The target is a 2Fe-2S ferredoxin from Rhodospirillaceae: MPKIIFYKEQGMRTEIEVQPGQTLLEVAREHDIDIEGTCEGNLACATCHLIIDKDWSSKIPQATEDERDMLDLVNGLTVNSRLGCQIKVTDDLNGLIVFVPVAC

The starting binder is a 117-residue nanobody: EVQLVESGGGLVQTGGSLRLSCTASGSISDFVLMGWYRQVPGTQYELVAGILSYLGPTYEDSVKGRFTISRDNAKNTLYLQMNSLKPEDTGMYYCAGDLRRNLYESWGQGTQVTVSS

This is the structural model for those sequences.
């Protein structure tokens, strides 16, 4: 099972083994990693903002124009920012490093 | 393999200041997290202050406003400025970080900070 590594403020590191097919938002919620959001995983809001480590960005499909438009609403946007509801875990993402921004 | 070497510890009176330095043998950009941990008697290691890639500085609540973490990428050095020191801040301070490639935790040897009444 692929392992996803989450970093939160204060240096909290959580390593989670995940079945492929779950989104990063679903993984985070199931494991009590506080991501802001009322998002139901349908790209209707920008509250599931995550930052993908630079060494992993090329291994994830690029954000669509719709995702990029929703990301424009995000505080603290970076070039590696994504919406957690838009990234499904696959076997190729074993070792993926994700940063959870502090809520504004 | 990156090695971390701490310096700057010592004995200081309550209300005093110290500046800790941690020099890396390689690029500090290779770390996902770099920070200062302390071990007080009878406890586990606690992150005092850290710098996360993309998320910036973070601090333990007990040191906010008194301690400042910073880094100099050109010198591959991490700093902890400790002001308004209290006896409760006494402990062994370690520079440590998670390497990006394999998330191996790299640790320094520690530097003692002692704050007298």
């Amino acid at each position: 099972m692929p392992k996803i590594i989450f970093y939160k403020e204060q240096g909290m590191r959580t390593e989670i083994e995940v079945q492929p097919g779950q989104t990063l938002l679903e993984v985070a919620r199931e494991h009590d990693i506080d991501i802001e959001g009322t998002c139901e995983g349908n790209l209707a809001c920008a509250t599931c903002h995550l930052i993908i480590d630079k060494d992993w960005s090329s291994k994830i499909p690029q954000a669509t124009e719709d995702e990029r438009d929703m990301l424009d609403l995000v505080n603290g946007l970076t070039v590696n920012s994504r919406l957690g509801c838009q990234i499904k875990v696959t076997d190729d993402l074993n070792g993926l490093i994700v940063f959870v921004p502090v809520a504004c | 393999e990156v090695q971390l070497v701490e310096s700057g510890g010592g004995l200081v009176q309550t209300g005093g200041s110290l500046r800790l330095s941690c020099t890396a043998s390689g690029s500090i950009s290779d770390f996902v997290l770099m920070g200062w941990y302390r071990q007080v008697p009878g406890t586990q290691y606690e992150l005092v202050a850290g710098i996360l890639s993309y998320l910036g500085p973070t601090y333990e609540d007990s040191v906010k406003g008194r301690f400042t973490i910073s880094r100099d990428n050109a010198k591959n050095t991490l700093y902890l400025q400790m002001n308004s020191l209290k006896p409760e801040d006494t402990g062994m301070y370690y520079c440590a970080g998670d390497l990006r490639r394999n998330l191996y935790e790299s640790w320094g040897q520690g530097t003692q900070v002692t704050v007298s009444s």

The site lies mostly on the ferredoxin's strands, where Ile5, Tyr7, Ile97 and Phe99 offer a hydrophobic surface bordered by polar Gln10 and charged Arg13, Asp53 and Lys54. Numbering runs sequentially along each chain, with no antibody scheme, and every substitution is in the binder. All structures and effects on binding here are computed, not measured. Each design is built from, and compared with, the best so far, called the working design.

Is binding lower or higher after p.Leu55Trp, which replaces a CDR2 leucine resting on target Phe99, Val100 and Pro101? Lower, in the prediction. Tryptophan reaches target Tyr7, Lys8 and Glu9 but leaves Pro101, and binder Leu47, Ser53 and Tyr54 lose contacts. The big ring probably makes room at its neighbours' expense.

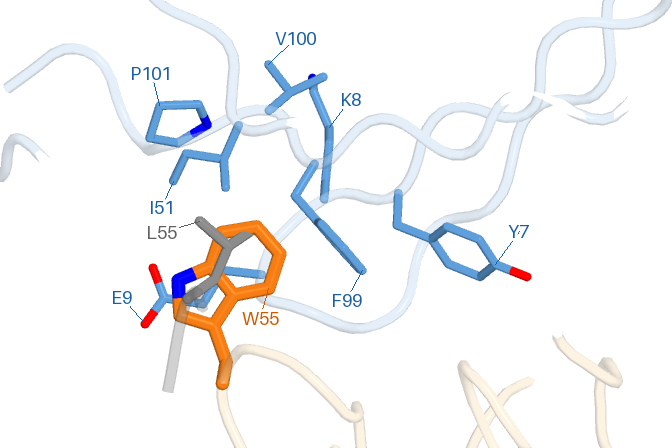
The p.Leu55Trp site, with the old side chain gray, the new one orange and target residues, including Tyr7, Phe99 and Pro101, blue. These views use one predicted model apiece and draw its polar contacts as dashes; the discussion ignores those that don't recur across predictions.

What is the effect of p.Glu105Thr, at a CDR3 glutamate that only grazes target Arg13? Predicted affinity increases, and Thr105 joins the working design. Threonine stays just as peripheral, while binder Leu103 stops packing against Arg13. A negative charge is gone, but the contacts do not explain the gain.

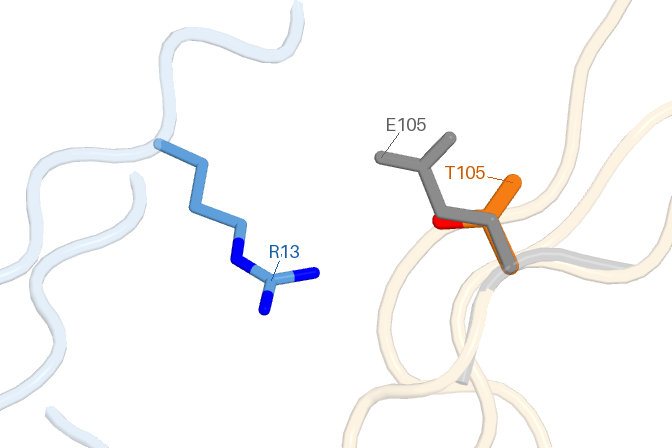
The p.Glu105Thr substitution beside target Arg13.

What do p.Leu52Asn and p.Tyr54Leu together do to affinity? Binder Leu52 touches target Tyr7 and Gly11, while Tyr54 lies against target Ile51, Asp53 and Phe99 and hydrogen-bonds to the Lys54 backbone. The pair sharply reduces predicted affinity, leaving no reliable model of the complex. Lost hydrophobic packing is a plausible cause, though this design cannot separate the substitutions.

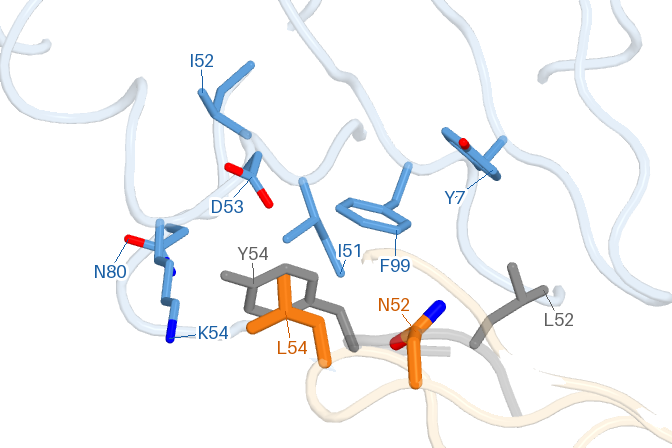
The p.Leu52Asn and p.Tyr54Leu substitutions with target Tyr7, Ile51, Asp53 and Phe99.

Is a design with p.Tyr59Ile and p.Asp98Leu an improvement? The binder's Tyr59 backbone hydrogen-bonds to target Gln10, and its Asp98, in CDR3, hydrogen-bonds to target Tyr7 and forms a salt bridge with Arg13. No, it is predicted to be a large step backward, with no dependable binding arrangement. Leucine cannot make aspartate's polar bonds, which may matter, but Ile59 could also contribute.

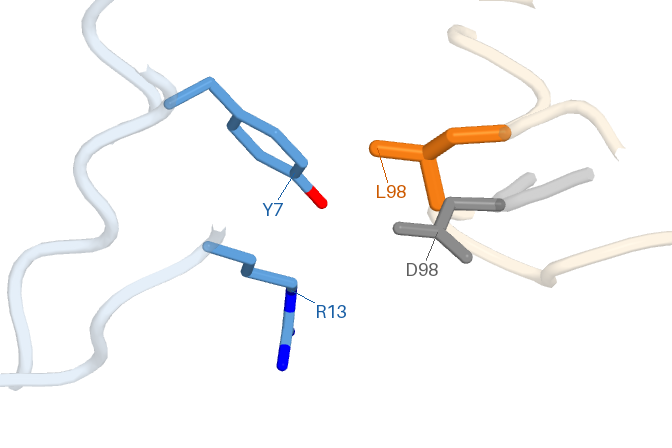
The p.Asp98Leu substitution with target Tyr7 and Arg13.

How do p.Leu55Val and p.Leu103Phe affect the favourability of binding? Binder Leu55 now touches target Lys8, Phe99, Val100 and Pro101. Binder Leu103 sits on target Ile5, Tyr7 and Ile97, its backbone bonded to Arg13. Computed favourability drops steeply, and the nanobody cannot be placed with confidence. Valine may reach too little, or phenylalanine may crowd its surroundings, even though both are hydrophobic.

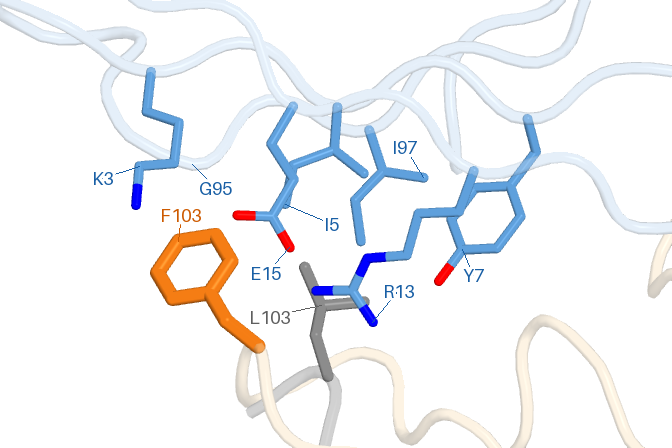
The p.Leu103Phe substitution among target Ile5, Tyr7, Arg13 and Ile97.

Is binding lower or higher after p.Ser53Gln, at a CDR2 serine touching target Phe99? Neither: predicted binding is essentially the same, and serine stays. Glutamine meets the same ring and finds no new partner, so its extra length apparently adds little.

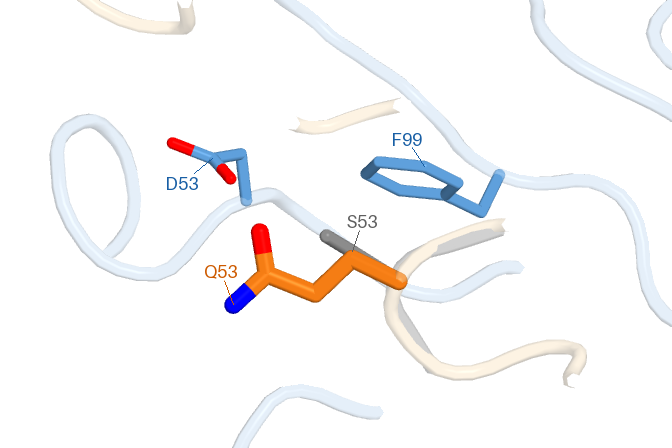
The p.Ser53Gln substitution near target Asp53 and Phe99.

What effect does p.Thr58Ile have, given that this CDR2 threonine lies against target Gln10 and hydrogen-bonds to its backbone? Modelled affinity decreases. Isoleucine still touches Gln10, but the bond disappears and binder Leu52 and Leu55 lose some packing. Both side chains are beta-branched, so the missing hydroxyl is the likely cause.

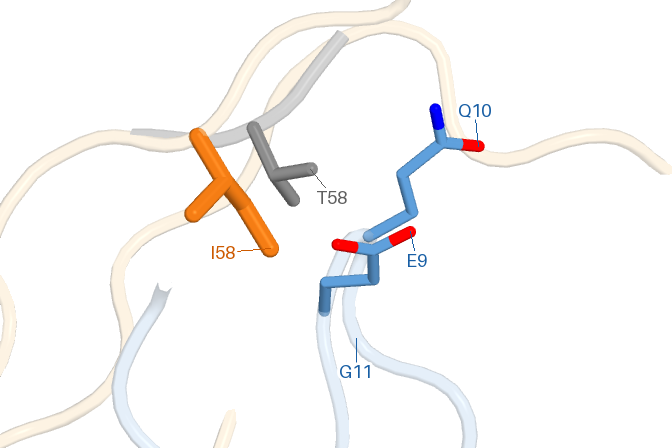
The p.Thr58Ile substitution beside target Glu9, Gln10 and Gly11.

What does p.Val32Leu do to affinity, at a CDR1 valine seated on target Tyr7 and Phe99? It raises predicted affinity, and Leu32 is carried forward. Leucine keeps both aromatic partners and adds target Ile97, while binder Tyr54 gains a hydrogen bond to target Asp53. Binder Leu52, Leu55 and Leu103 give up some contacts, but fuller coverage of the hydrophobic surface seems to outweigh that.

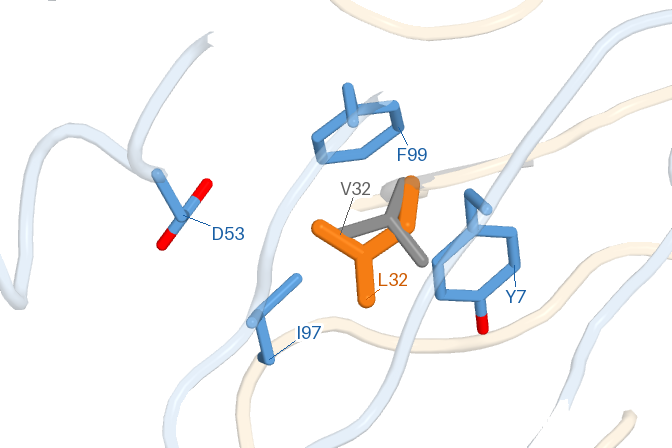
The p.Val32Leu substitution with target Tyr7, Ile97 and Phe99.

Do p.Leu32Ser and p.Leu55Asn improve on the working design? The first leucine covers target Tyr7, Ile97 and Phe99, and the second covers Phe99, Val100 and Pro101. No, predicted binding is far worse, and no trustworthy complex emerges. Small polar side chains probably suit this oily surface poorly, since burying them costs their bonds to water, though the share of each is unknown.

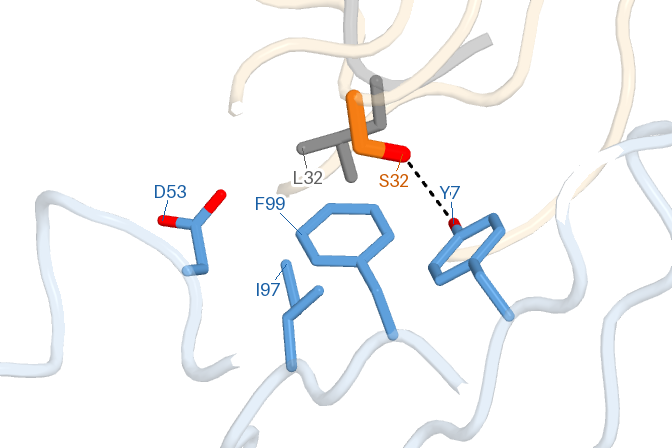
The p.Leu32Ser substitution with target Tyr7, Ile97 and Phe99.

How does p.Thr58Tyr, replacing the threonine bonded to target Gln10's backbone, affect the favourability of binding? It goes down in the prediction. Tyrosine lies against target Glu9 and Gln10 without making that bond, and binder Leu47 loses touch with Gln10. Simply having a hydroxyl seems insufficient: threonine presumably holds it at the right distance.

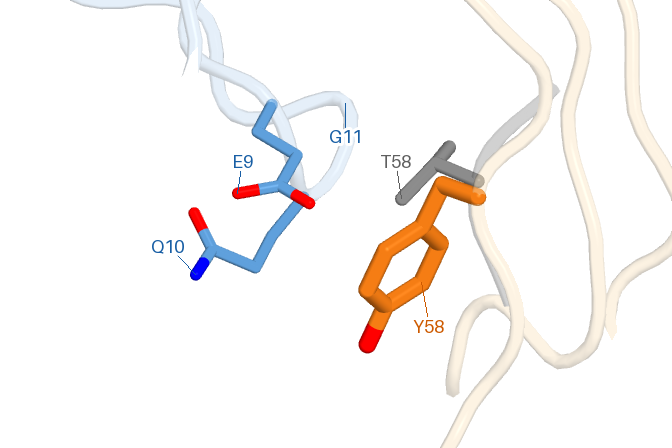
The p.Thr58Tyr substitution beside target Glu9, Gln10 and Gly11.

Is binding lower or higher after p.Tyr54Ser with p.Asp98Leu? Binder Tyr54 rests on target Ile51 and Phe99 and bonds to Asp53 and the Lys54 backbone, while binder Asp98 engages target Tyr7 and Arg13. Much lower, by prediction, with the binding geometry left uncertain. Both designs containing Leu98 fare badly, which casts suspicion on it, but neither tests it alone.

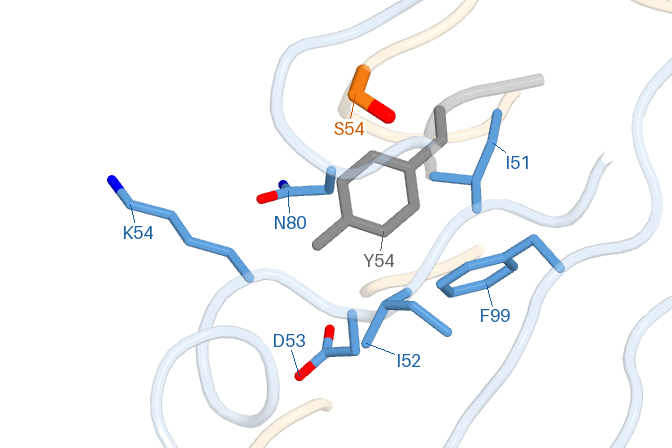
The p.Tyr54Ser substitution with target Ile51, Asp53, Lys54 and Phe99.

What is the effect of combining p.Leu52Tyr and p.Leu103Gly? Binder Leu52 touches target Tyr7, and binder Leu103 covers target Ile5 and Ile97 while its backbone bonds to Arg13. Expected affinity decreases greatly, and there is no reliable structure to inspect. Glycine removes a hydrophobic side chain and may loosen CDR3, while tyrosine may be too bulky. Either could be responsible.

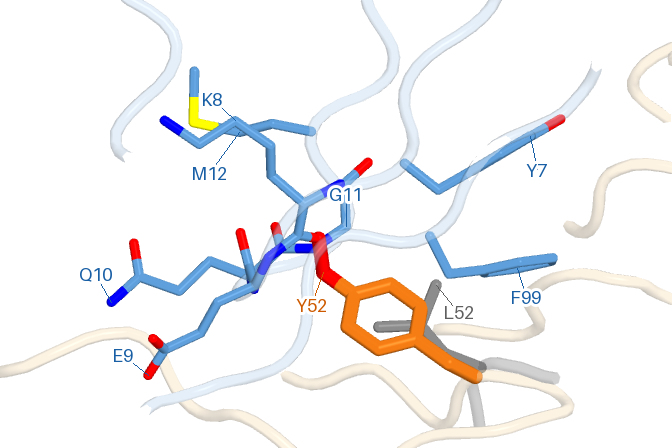
The p.Leu52Tyr substitution near target Tyr7, Gly11 and Phe99.

What do p.Ser53Tyr and p.Tyr54Trp do to affinity? The serine touches target Phe99, and the tyrosine meets Ile51, Asp53, Lys54 and Phe99. Together they reduce predicted affinity a great deal. Binder Tyr53 contacts target Lys54 instead of Phe99. Trp54 lies against target Ile51, Lys54, Asn80 and Phe99, without the old hydrogen bonds. Adjacent large rings may be more than this loop can seat well.

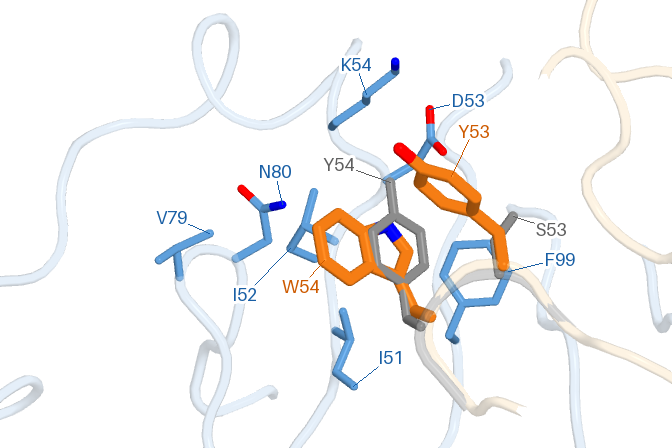
The p.Ser53Tyr and p.Tyr54Trp substitutions with target Ile51, Lys54, Asn80 and Phe99.

Is p.Leu52Val, which shortens a side chain touching target Tyr7, an improvement? No, it is predicted to be on par, so leucine remains. Valine contacts target Phe99 instead, and binder Leu55 picks up target Lys8 and Glu9, while binder Thr58 loses its hydrogen bond and Leu47 its contact with target Gln10. The gains and losses may cancel.

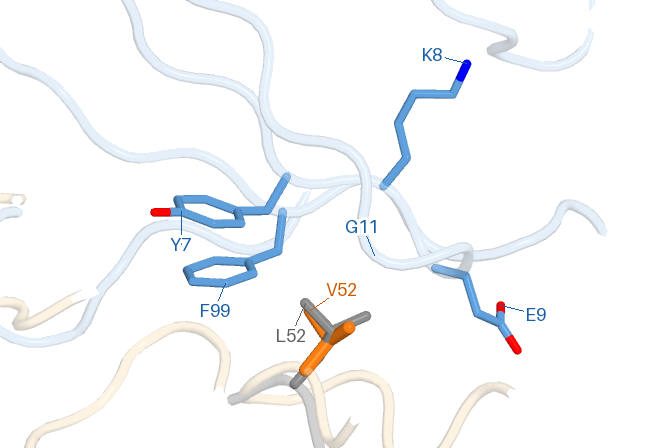
The p.Leu52Val substitution near target Tyr7, Lys8, Glu9 and Phe99.

How is the favourability of binding affected by p.Leu32Val and p.Leu55Gly? These leucines share target Phe99, the first also touching Tyr7 and Ile97, the second Val100 and Pro101. Computed favourability goes down. Valine keeps the same partners, but glycine makes no steady contact, and binder Tyr54 loses its hold on target Asp53. Undoing an earlier gain and stripping away a side chain could both contribute.

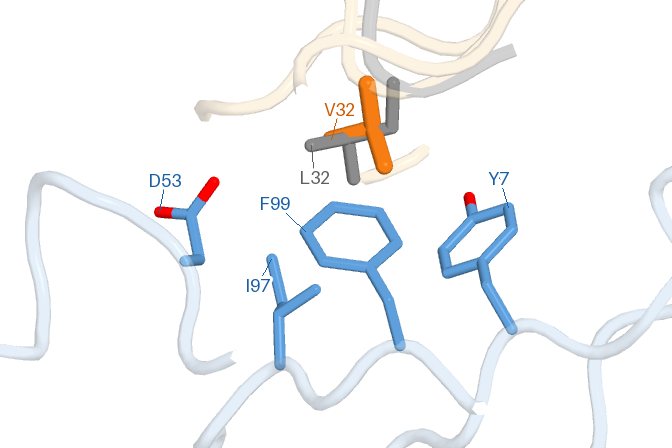
The p.Leu32Val substitution with target Tyr7, Ile97 and Phe99.

Is binding lower or higher after p.Tyr54Leu alone? The tyrosine packs against target Ile51, Asp53 and Phe99 and hydrogen-bonds to Asp53 and the Lys54 backbone. Neither: modelled binding is about the same, and tyrosine stays. Leucine preserves the packing without the bonds, suggesting that packing is this position's main job. It also points to Asn52, or the combination, as the trouble when p.Tyr54Leu is paired with p.Leu52Asn.

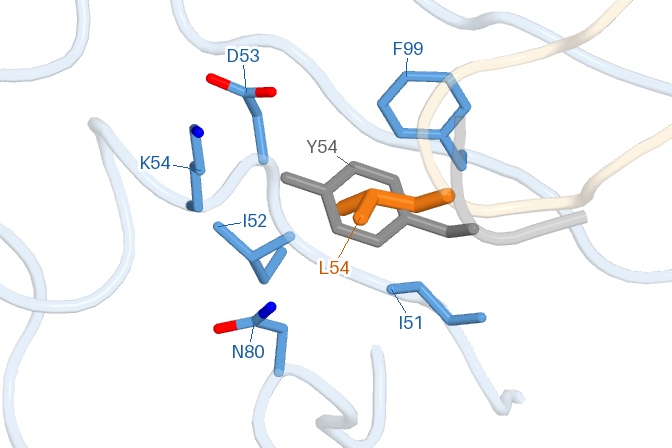
The p.Tyr54Leu substitution with target Ile51, Asp53, Lys54 and Phe99.

What effect do p.Leu32Phe and p.Tyr54Ile have together? Binder Leu32 covers target Tyr7, Ile97 and Phe99, and binder Tyr54 meets target Ile51, Asp53, Lys54 and Phe99. Predicted affinity decreases sharply, with no convincing placement of the nanobody. Phenylalanine may overfill the space that suits leucine, or beta-branched isoleucine may fit poorly where tyrosine and leucine both sit comfortably.

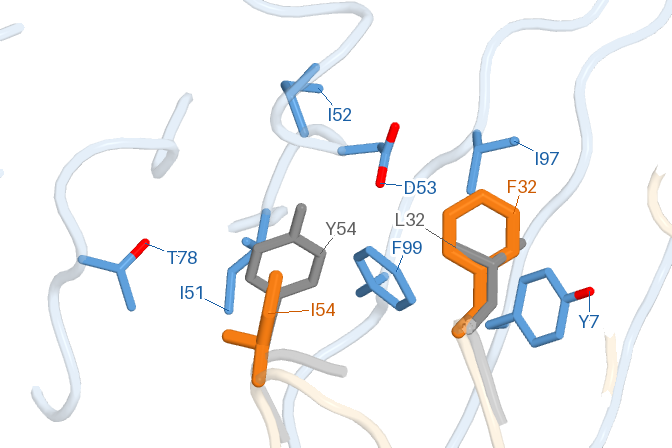
The p.Leu32Phe and p.Tyr54Ile substitutions with target Tyr7, Ile51, Ile97 and Phe99.

What do p.Met34Ile and p.Tyr59Phe do to affinity? Binder Met34, in CDR1, has no steady target contact, and Tyr59 now only brushes target Gln10. They raise predicted affinity, and both enter the working design. Ile34 still makes no steady contact, while the Phe59 backbone hydrogen-bonds to Gln10. Tyrosine makes that same bond in an earlier design, so the benefit may be indirect, perhaps through loop positioning. Neither substitution can be credited alone.

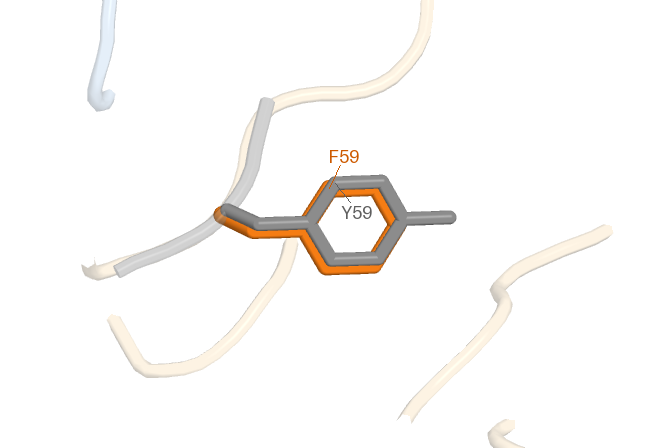
The p.Tyr59Phe substitution, with no target residue close enough to be drawn.

The best design overall carries p.Val32Leu, p.Met34Ile, p.Tyr59Phe and p.Glu105Thr: EVQLVESGGGLVQTGGSLRLSCTASGSISDFLLIGWYRQVPGTQYELVAGILSYLGPTFEDSVKGRFTISRDNAKNTLYLQMNSLKPEDTGMYYCAGDLRRNLYTSWGQGTQVTVSS

Its predicted binding is far better than that of the starting nanobody, although confidence in the modelled interface is only moderate.

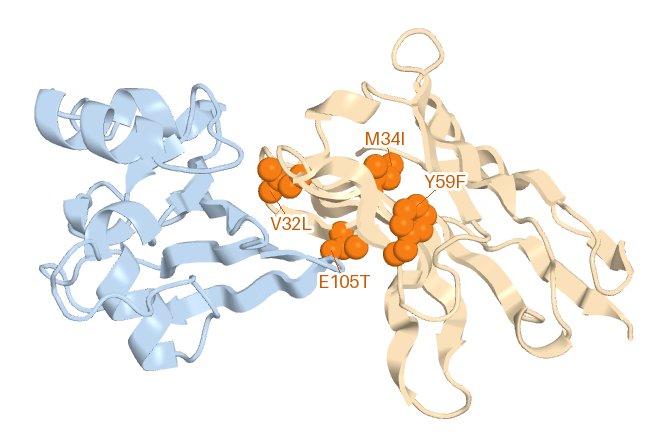
The final complex, with the target pale blue, the binder pale orange and the side chains that differ from the start as orange spheres.

The predictions favour a binder that covers the ferredoxin's hydrophobic surface with medium-sized aliphatic side chains: Leu32 on target Tyr7, Ile97 and Phe99, Leu55 on target Phe99, Val100 and Pro101, and Leu103 on target Ile5 and Ile97. Nearby there is some latitude, with binder position 52 accepting leucine or valine, 53 serine or glutamine, and 54 tyrosine or leucine. Away from the main packing, they favour Thr105 and the pairing of Ile34 with Phe59.

They also favour well-placed polar groups. Binder Thr58 bonds to the backbone of target Gln10, a residue also held by the binder's Asp61 and Phe59 backbone. Binder Asp98 engages target Tyr7 and Arg13, and binder Arg100 forms a salt bridge with target Asp53, though Arg100 is never varied and Asp98, like Leu103, changes only alongside another position.

The clearest things to avoid are tryptophan at binder position 55 and isoleucine or tyrosine at 58. Paired substitutions also warn against making the interface leucines polar, tiny or aromatic, crowding large rings into 53 and 54, or giving up Asp98. On this target, the predictions favour side chains that fit the surface while leaving their neighbours' key contacts intact.